# Mutating a minibinder against a Bradyrhizobium MltR family regulator

Target, an MltR family transcriptional regulator from Bradyrhizobium (possibly one domain of it): MIWSILSPEDGDEREELDRALHDIDASPDRAAAIVAAAFIERHLELALKARLVQDDTYLKDMFRSSGPLGSFSSKIRMAYLLGICSKETTRDLETIKNIRNAFAHDVLIAGFDNQRINDLTENLENATVNLVIRIVGHDDVPPQMAFPKEASTSRERFIRASQILMFQFVTNKKRHRKPRESLF

Starting binder, 63 residues in two helices: MKKEIKKAAYQVIDIAMNIDIGLSKFERSGTDDPEDRKDFLDFLKEALEEFEEKTKKFLKLIK

Predicted starting complex, target first:
């Protein structure tokens, strides 16, 4: 098991996660969709970079917005091909991308009540997760991921699936494999 | 001091949360496919090893 980038022991990444989990839960629908997708894409990119040779020049060229791995879609596909994301996770990432795109490109979509958005959120497999464990907050504590019953609204489905993915990308980075040694 | 102990506790809790998520998914859909069962068992084995490691670290900090 190889640790290749940032560890939660830095504190910044775990605190950033807690803030992001809270912020999307507190945000209006459009903002929640855009912020959650941005957080997920950023950490998807970090997970991809952890699996690659650490050449800063090549990485910058590949991941810049115009590069081969610059789009959310290209990152999702590469993460699946590398085995970072399961098929289930990949489907949910594509759905989150489509929800973000719908909100970003159609000013007439007011919120998660929109029928197209509702139909997309019904495809979120991570929205069916129900958690038994609860983290009790104290101090300036981040929001609990308390999902004791099924999500019943489009917003609830989106927030739950997004928070689960955000949590899993940040907390599972320590299991990323070292870049492969050269074959020759 | 207290910040270091809190960080170690969250590392243990985060693993428990990932196990909770995995169990929820396994109960929902994964029990019939031998490949899915194998993937879940491999995940669980790795998570339990990490849980033990982080718990030992946490316990050393609160002594």
């Amino acid at each position: 098991m190889i640790w290749s980038i940032l560890s939660p022991e830095d504190g910044d990444e775990r605190e950033e996660l807690d803030r992001a989990l809270h912020d999307i839960d507190a945000s209006p629908d459009r903002a929640a969709a855009i912020v959650a997708a941005a957080f997920i894409e950023r950490h998807l990119e970090l997970a991809l970079k952890a699996r690659l040779v650490q050449d800063d020049t090549y990485l910058k060229d590949m991941f810049r917005s115009s590069g081969p791995l610059g789009s959310f879609s290209s990152k999702i596909r590469m993460a699946y091909l590398l085995g970072i994301c399961s098929k289930e996770t990949t489907r949910d990432l594509e759905t989150i991308k489509n929800i973000r795109n719908a909100f970003a490109h159609d000013v007439l979509i007011a919120g998660f009540d929109n029928q197209r958005i509702n139909d997309l959120t019904e495809n979120l497999e991570n929205a069916t997760v129900n958690l038994v464990i609860r983290i009790v907050g104290h101090d300036d504590v981040p929001p609990q991921m308390a999902f004791p019953k099924e999500a019943s609204t489009s917003r609830e489905r989106f927030i739950r699936a997004s928070q689960i993915l955000m949590f899993q990308f940040v907390t599972n980075k320590k299991r990323h494999r070292k870049p492969r040694e050269s074959l020759f | 001091m207290k910040k270091e102990i809190k960080k170690a506790a969250y590392q243990v809790i985060d693993i428990a949360m990932n196990i909770d998520i995995g169990l929820s998914k396994f109960e929902r859909s994964g029990t019939d496919d031998p490949e899915d069962r194998k993937d879940f068992l491999d995940f669980l084995k790795e998570a339990l090893e990490e849980f033990e490691e982080k718990t030992k670290k946490f316990l050393k900090l609160i002594k």

The binder's first helix lies across a hydrophobic patch formed by target Leu131, Ile133, Ile135 and Phe167. Polar target residues border it, including Arg14, Glu88, Asn126 and Gln168. All structures and effects here come from computation, and none has been measured. Each variant is built on, and compared with, the current lead, initially the starting binder.

## D20A + K25R

D20A + K25R is predicted to boost binding greatly. Binder Asp20 hydrogen-bonds to the target backbone at Val132 and Ile133, whereas Ala20 simply rests against Leu131. Arg25 retains the lysine's hydrogen bond to target Asn126 and also engages Glu88 through a salt bridge and Gln168 through a hydrogen bond. The binder resettles, bringing its Ala9 and Tyr10 against target Val141.

Removing a charge from a greasy surface and adding arginine's branched hydrogen-bond donor could both help, but their shares are unresolved. This variant becomes the current lead.

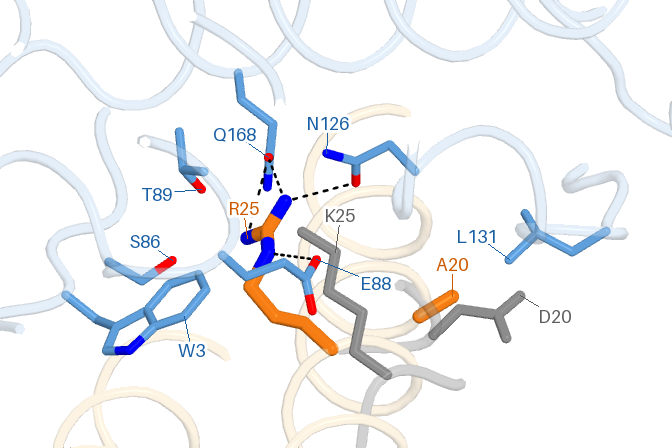
D20A + K25R, with old side chains in gray, new ones in orange and target residues, including Glu88, Asn126, Leu131 and Gln168, in blue. Each close-up shows one of several predicted models, with close polar atoms joined by dashes; the text follows the consensus of the predictions, so the two can differ.

## A16G + F43W

A16G + F43W is predicted to be very harmful. In the lead, binder Ala16 grazes target Ile133, and binder Phe43 lies against target Trp3 and Ile5. The variant cannot be placed reliably on the target, so neither mutation can be singled out.

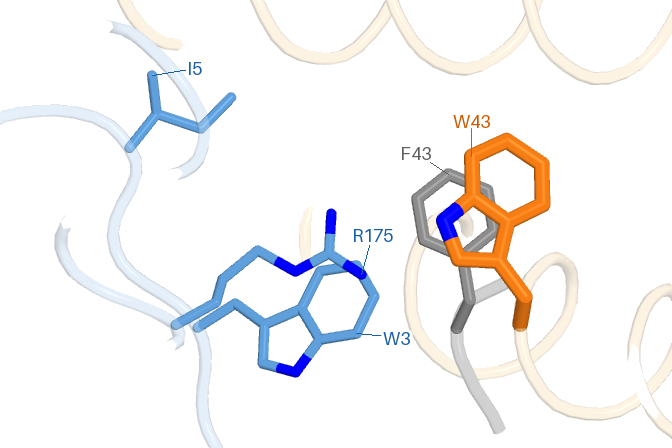
F43W beside target Trp3, Ile5 and Arg175.

## E27K + F43W

This pair is predicted to diminish binding sharply. Binder position 27 stays clear of the target with either charge, while Trp43 leaves target Trp3 and Ile5 and only brushes Arg175. The binder's Arg25 also loses its salt bridge to target Glu88, and its Ala20 parts from Leu131. These losses may matter, but which mutation causes them is unclear.

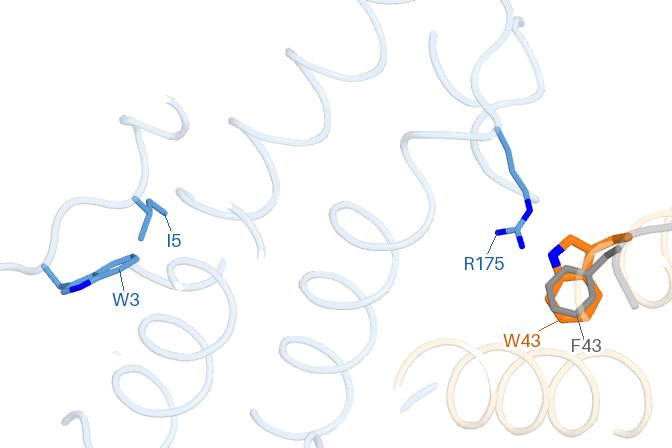
F43W with target Trp3, Ile5 and Arg175.

## A16G

Alone, A16G is predicted to be severely harmful, leaving no dependable model of the complex. The binder's alanine makes only glancing contact with target Ile133, so a likelier cause is glycine's flexibility loosening the binding helix. This mutation would suffice to explain the earlier A16G + F43W result.

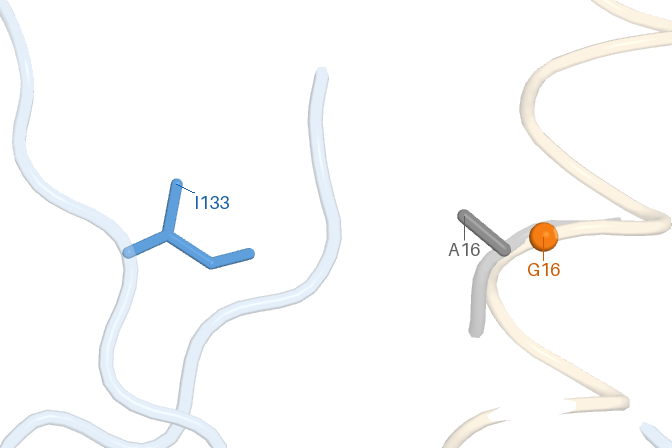
A16G next to target Ile133.

## I13E + R25Q

A large drop in binding is predicted for I13E + R25Q. Binder Ile13 touches target Ile133 and Ile135, but Glu13 keeps only Ile135 and brings a charge to a hydrophobic surface. Neutral Gln25 cannot form the salt bridge to target Glu88 and also loses the hydrogen bonds to Asn126 and Gln168. The binder moves, and either mutation could be responsible.

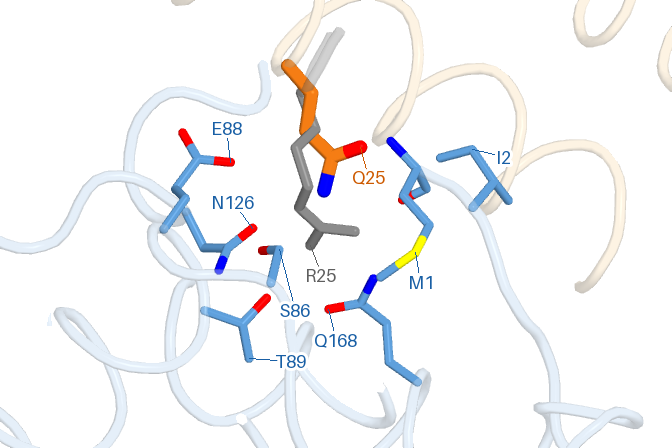
R25Q among target Glu88, Asn126 and Gln168.

## M17I + D39N

M17I + D39N is predicted to diminish binding markedly. Binder Met17 nestles among target Leu131, Ile133, Met145 and Phe167; Ile17 trades Leu131 for Gln144. The binder shifts, pulling its Ala9 off target Val141 and its Tyr10 off Pro142. Binder position 39 loses only a faint touch with target Met1. A poorer fit of the branched isoleucine is plausible, though not isolated.

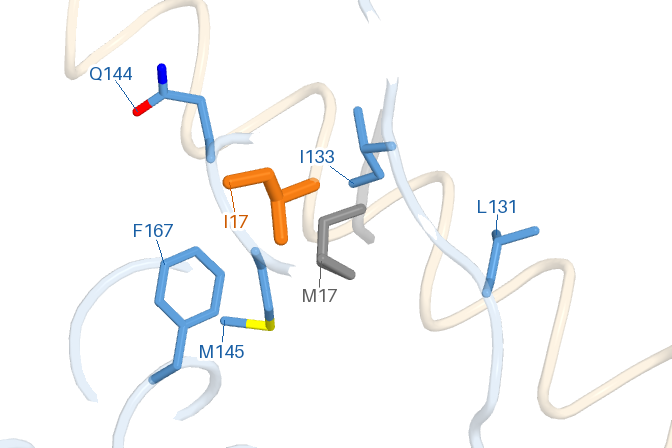
M17I with target Leu131, Ile133, Gln144, Met145 and Phe167.

## M17R + R28E

This combination is predicted to be highly harmful and yields no trustworthy arrangement of the two chains. Binder Arg17 would put a charge into methionine's hydrophobic niche. Binder Arg28 pairs with target Glu88 and hydrogen-bonds to Thr128, so a glutamate there would turn attraction into repulsion. Either could suffice.

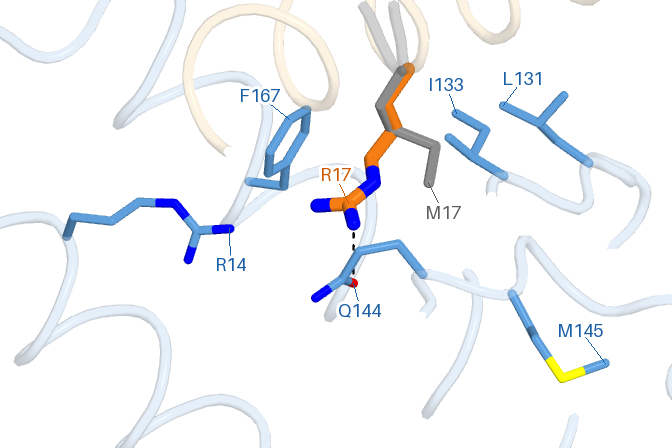
M17R near target Leu131, Ile133, Met145 and Phe167.

## A9E

A9E is predicted to diminish binding drastically, and the binder's position becomes uncertain. Its Ala9 sits against target Val141, where a longer, charged side chain probably finds neither room nor a suitable partner.

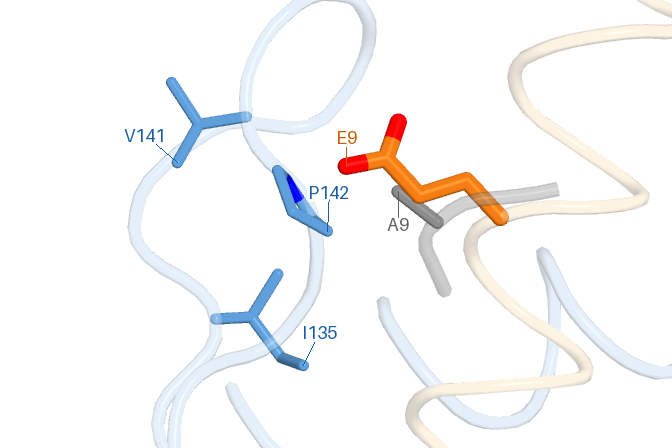
A9E facing target Ile135, Val141 and Pro142.

## D14L

The prediction for D14L is strongly harmful, with no credible bound model. Binder Asp14 forms a salt bridge with target Arg14 while touching Phe167. Leucine might suit the aromatic ring but cannot pair with the arginine, suggesting that the charge matters here.

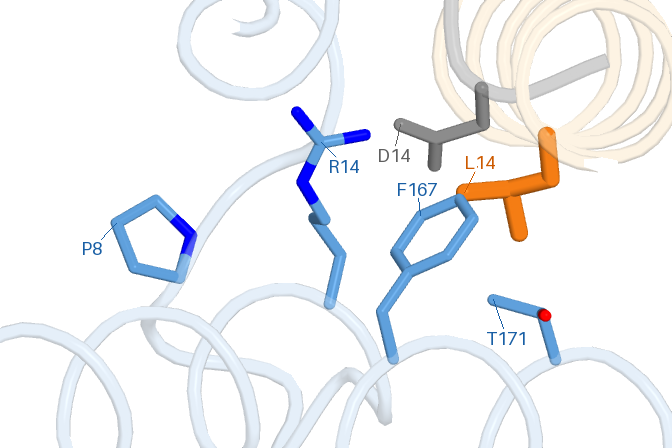
D14L beside target Arg14, Phe167 and Thr171.

## D14E + R25D

D14E + R25D is predicted to diminish binding severely, and no placement is convincing. Binder Glu14 preserves the charge that pairs with target Arg14 but lengthens its reach. Binder Asp25 removes arginine's polar network and sets an acid near target Glu88. That reversal is the more obvious suspect, leaving glutamate's suitability at position 14 unsettled.

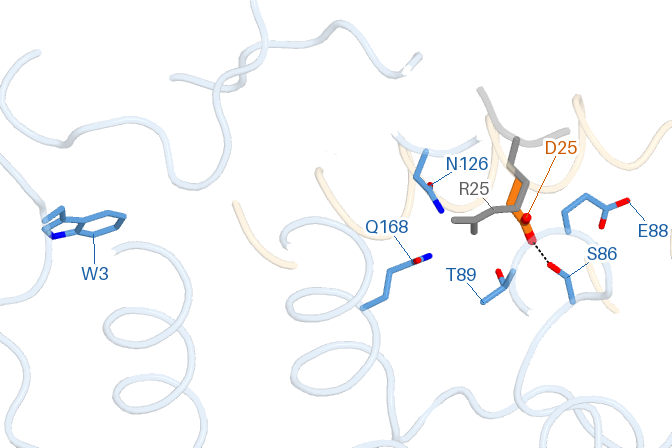
R25D near target Glu88, Asn126 and Gln168.

## Y10F + A16L

Together these mutations are predicted to be very harmful. Binder Tyr10 lies along target Val141, Pro142 and Gln144 and hydrogen-bonds to the Pro142 backbone. Phe10, lacking the hydroxyl, loses that bond and touches Leu6 and Val141. Binder Leu16, despite its bulk, still only skims target Ile133. The binder slides, perhaps for want of the tyrosine anchor, though leucine may contribute.

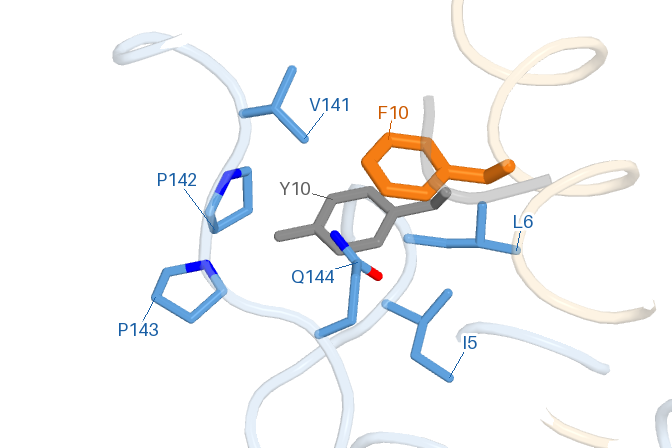
Y10F with target Leu6, Val141, Pro142 and Gln144.

## G22D

G22D is predicted to be helpful. Binder Gly22 scarcely reaches target Trp3, whereas Asp22 hydrogen-bonds to Gln168 and Asn172. Binder Ile21 gains contact with Gln168, while binder Asn18 gives up its bond to Asn172. The carboxylate appears well matched to these target amides, and replacing glycine may also steady the helix. The current lead now carries D20A + K25R + G22D.

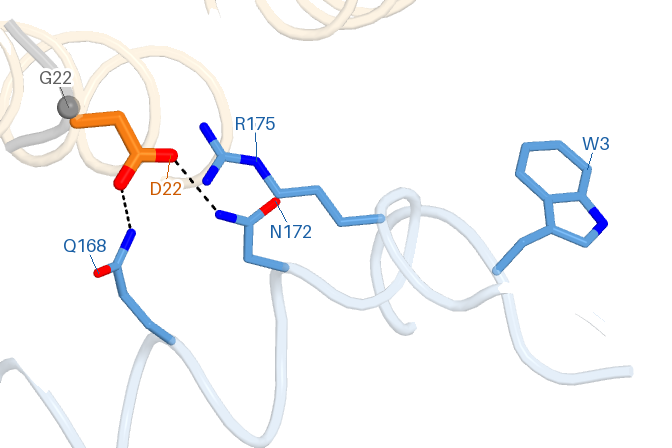
G22D with target Trp3, Gln168, Asn172 and Arg175.

## A16G + K63S

A16G + K63S is predicted to diminish binding substantially. Binder Ala16 rests on target Ile133 in this lead, and glycine loses that contact. The binder shifts, taking its Met1 and Ala9 away from target Val141. Binder position 63 has no consistent partner either way, which points toward the glycine.

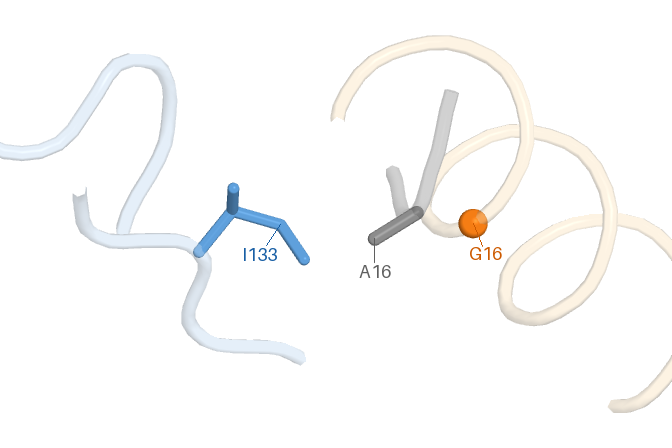
A16G beside target Ile133.

## A16G

Without K63S, A16G is again predicted to be very harmful. Binder Gly16 hardly reaches target Ile133, and the repositioned binder loses its Met1 contacts with target His138, Asp140 and Val141. Alanine's methyl group probably provides both local packing and helix stability.

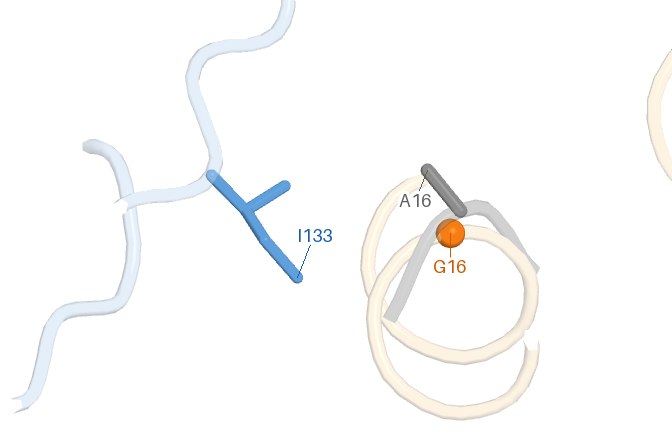
A16G and target Ile133.

## D32T + F43W

D32T + F43W is predicted to be harmless, without a clear gain. Binder position 32 lies in a loop, off the interface. Binder Phe43 now leans on target Arg175, while Trp43 only grazes it and Asn172. Binder Arg25 comes near the like-charged Arg175 with no evident net cost. The lead is unchanged.

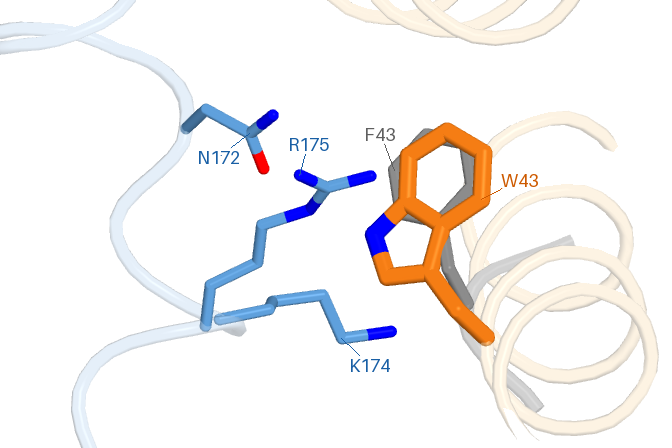
F43W near target Asn172, Lys174 and Arg175.

## R25T

R25T is predicted to diminish binding. Binder Thr25 only brushes target Asn126, losing arginine's salt bridge to Glu88 and hydrogen bonds to Asn126 and Gln168. Binder Asn18 also loses its bond to Gln168. This single mutation supports a need for length and positive charge, consistent with the glutamine and aspartate variants.

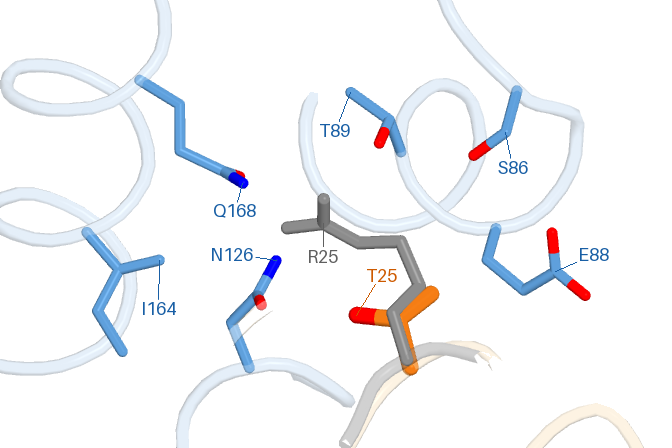
R25T among target Glu88, Asn126 and Gln168.

## F43W

By itself, F43W is predicted to be neutral, and the lead stands. The binder's ring moves from target Arg175 to Lys174, apparently an even trade. This raises suspicion of E27K in the earlier pairing, although that variant was built on a different lead.

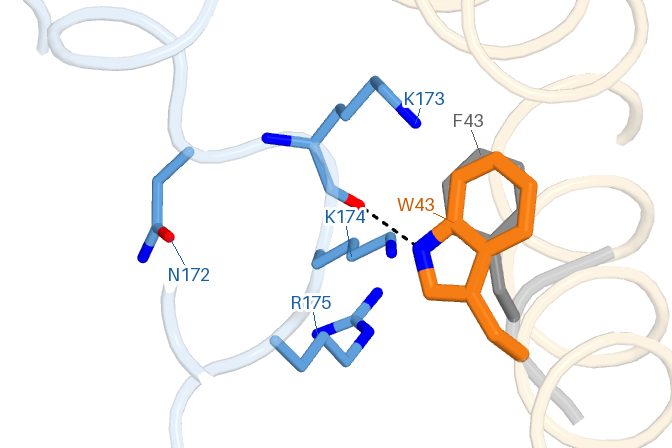
F43W alongside target Lys174 and Arg175.

## The resulting design

The best design carries D20A + G22D + K25R. It is predicted to bind far better than the starting binder, with a confidently modelled interface.

Final sequence: MKKEIKKAAYQVIDIAMNIAIDLSRFERSGTDDPEDRKDFLDFLKEALEEFEEKTKKFLKLIK

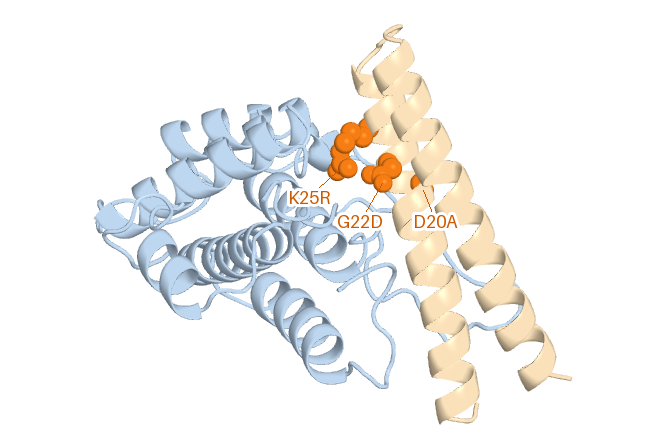
The final complex, with the target in pale blue, the binder in pale orange and the mutated side chains as orange spheres.

## What this target wants

The predictions favor a firm first helix with a hydrophobic center. Binder Ile13, Met17 and Ile21 cover the target surface around Ile133, Ile135, Ile164 and Phe167, with Ala16 against Ile133 and Ala20 against Leu131. Toward one end, small Ala9 and hydroxyl-bearing Tyr10 meet the target's Val141 and Pro142.

Around this center, the models favor matched polar groups: binder Asp14 for target Arg14, binder Asn18 and Asp22 for target Gln168, Thr171 and Asn172, and binder Arg25 and Arg28 for target Glu88. On the second helix, position 43 accepts either phenylalanine or tryptophan in the final design.

The clearest things to avoid, each predicted to be harmful alone, are glycine at binder position 16, glutamate at 9, leucine at 14 and threonine at 25. Charges at 13 or 17, isoleucine at 17, phenylalanine at 10 and charge reversals at 25, 27 or 28 also look unfavorable, but that evidence comes only from paired mutations.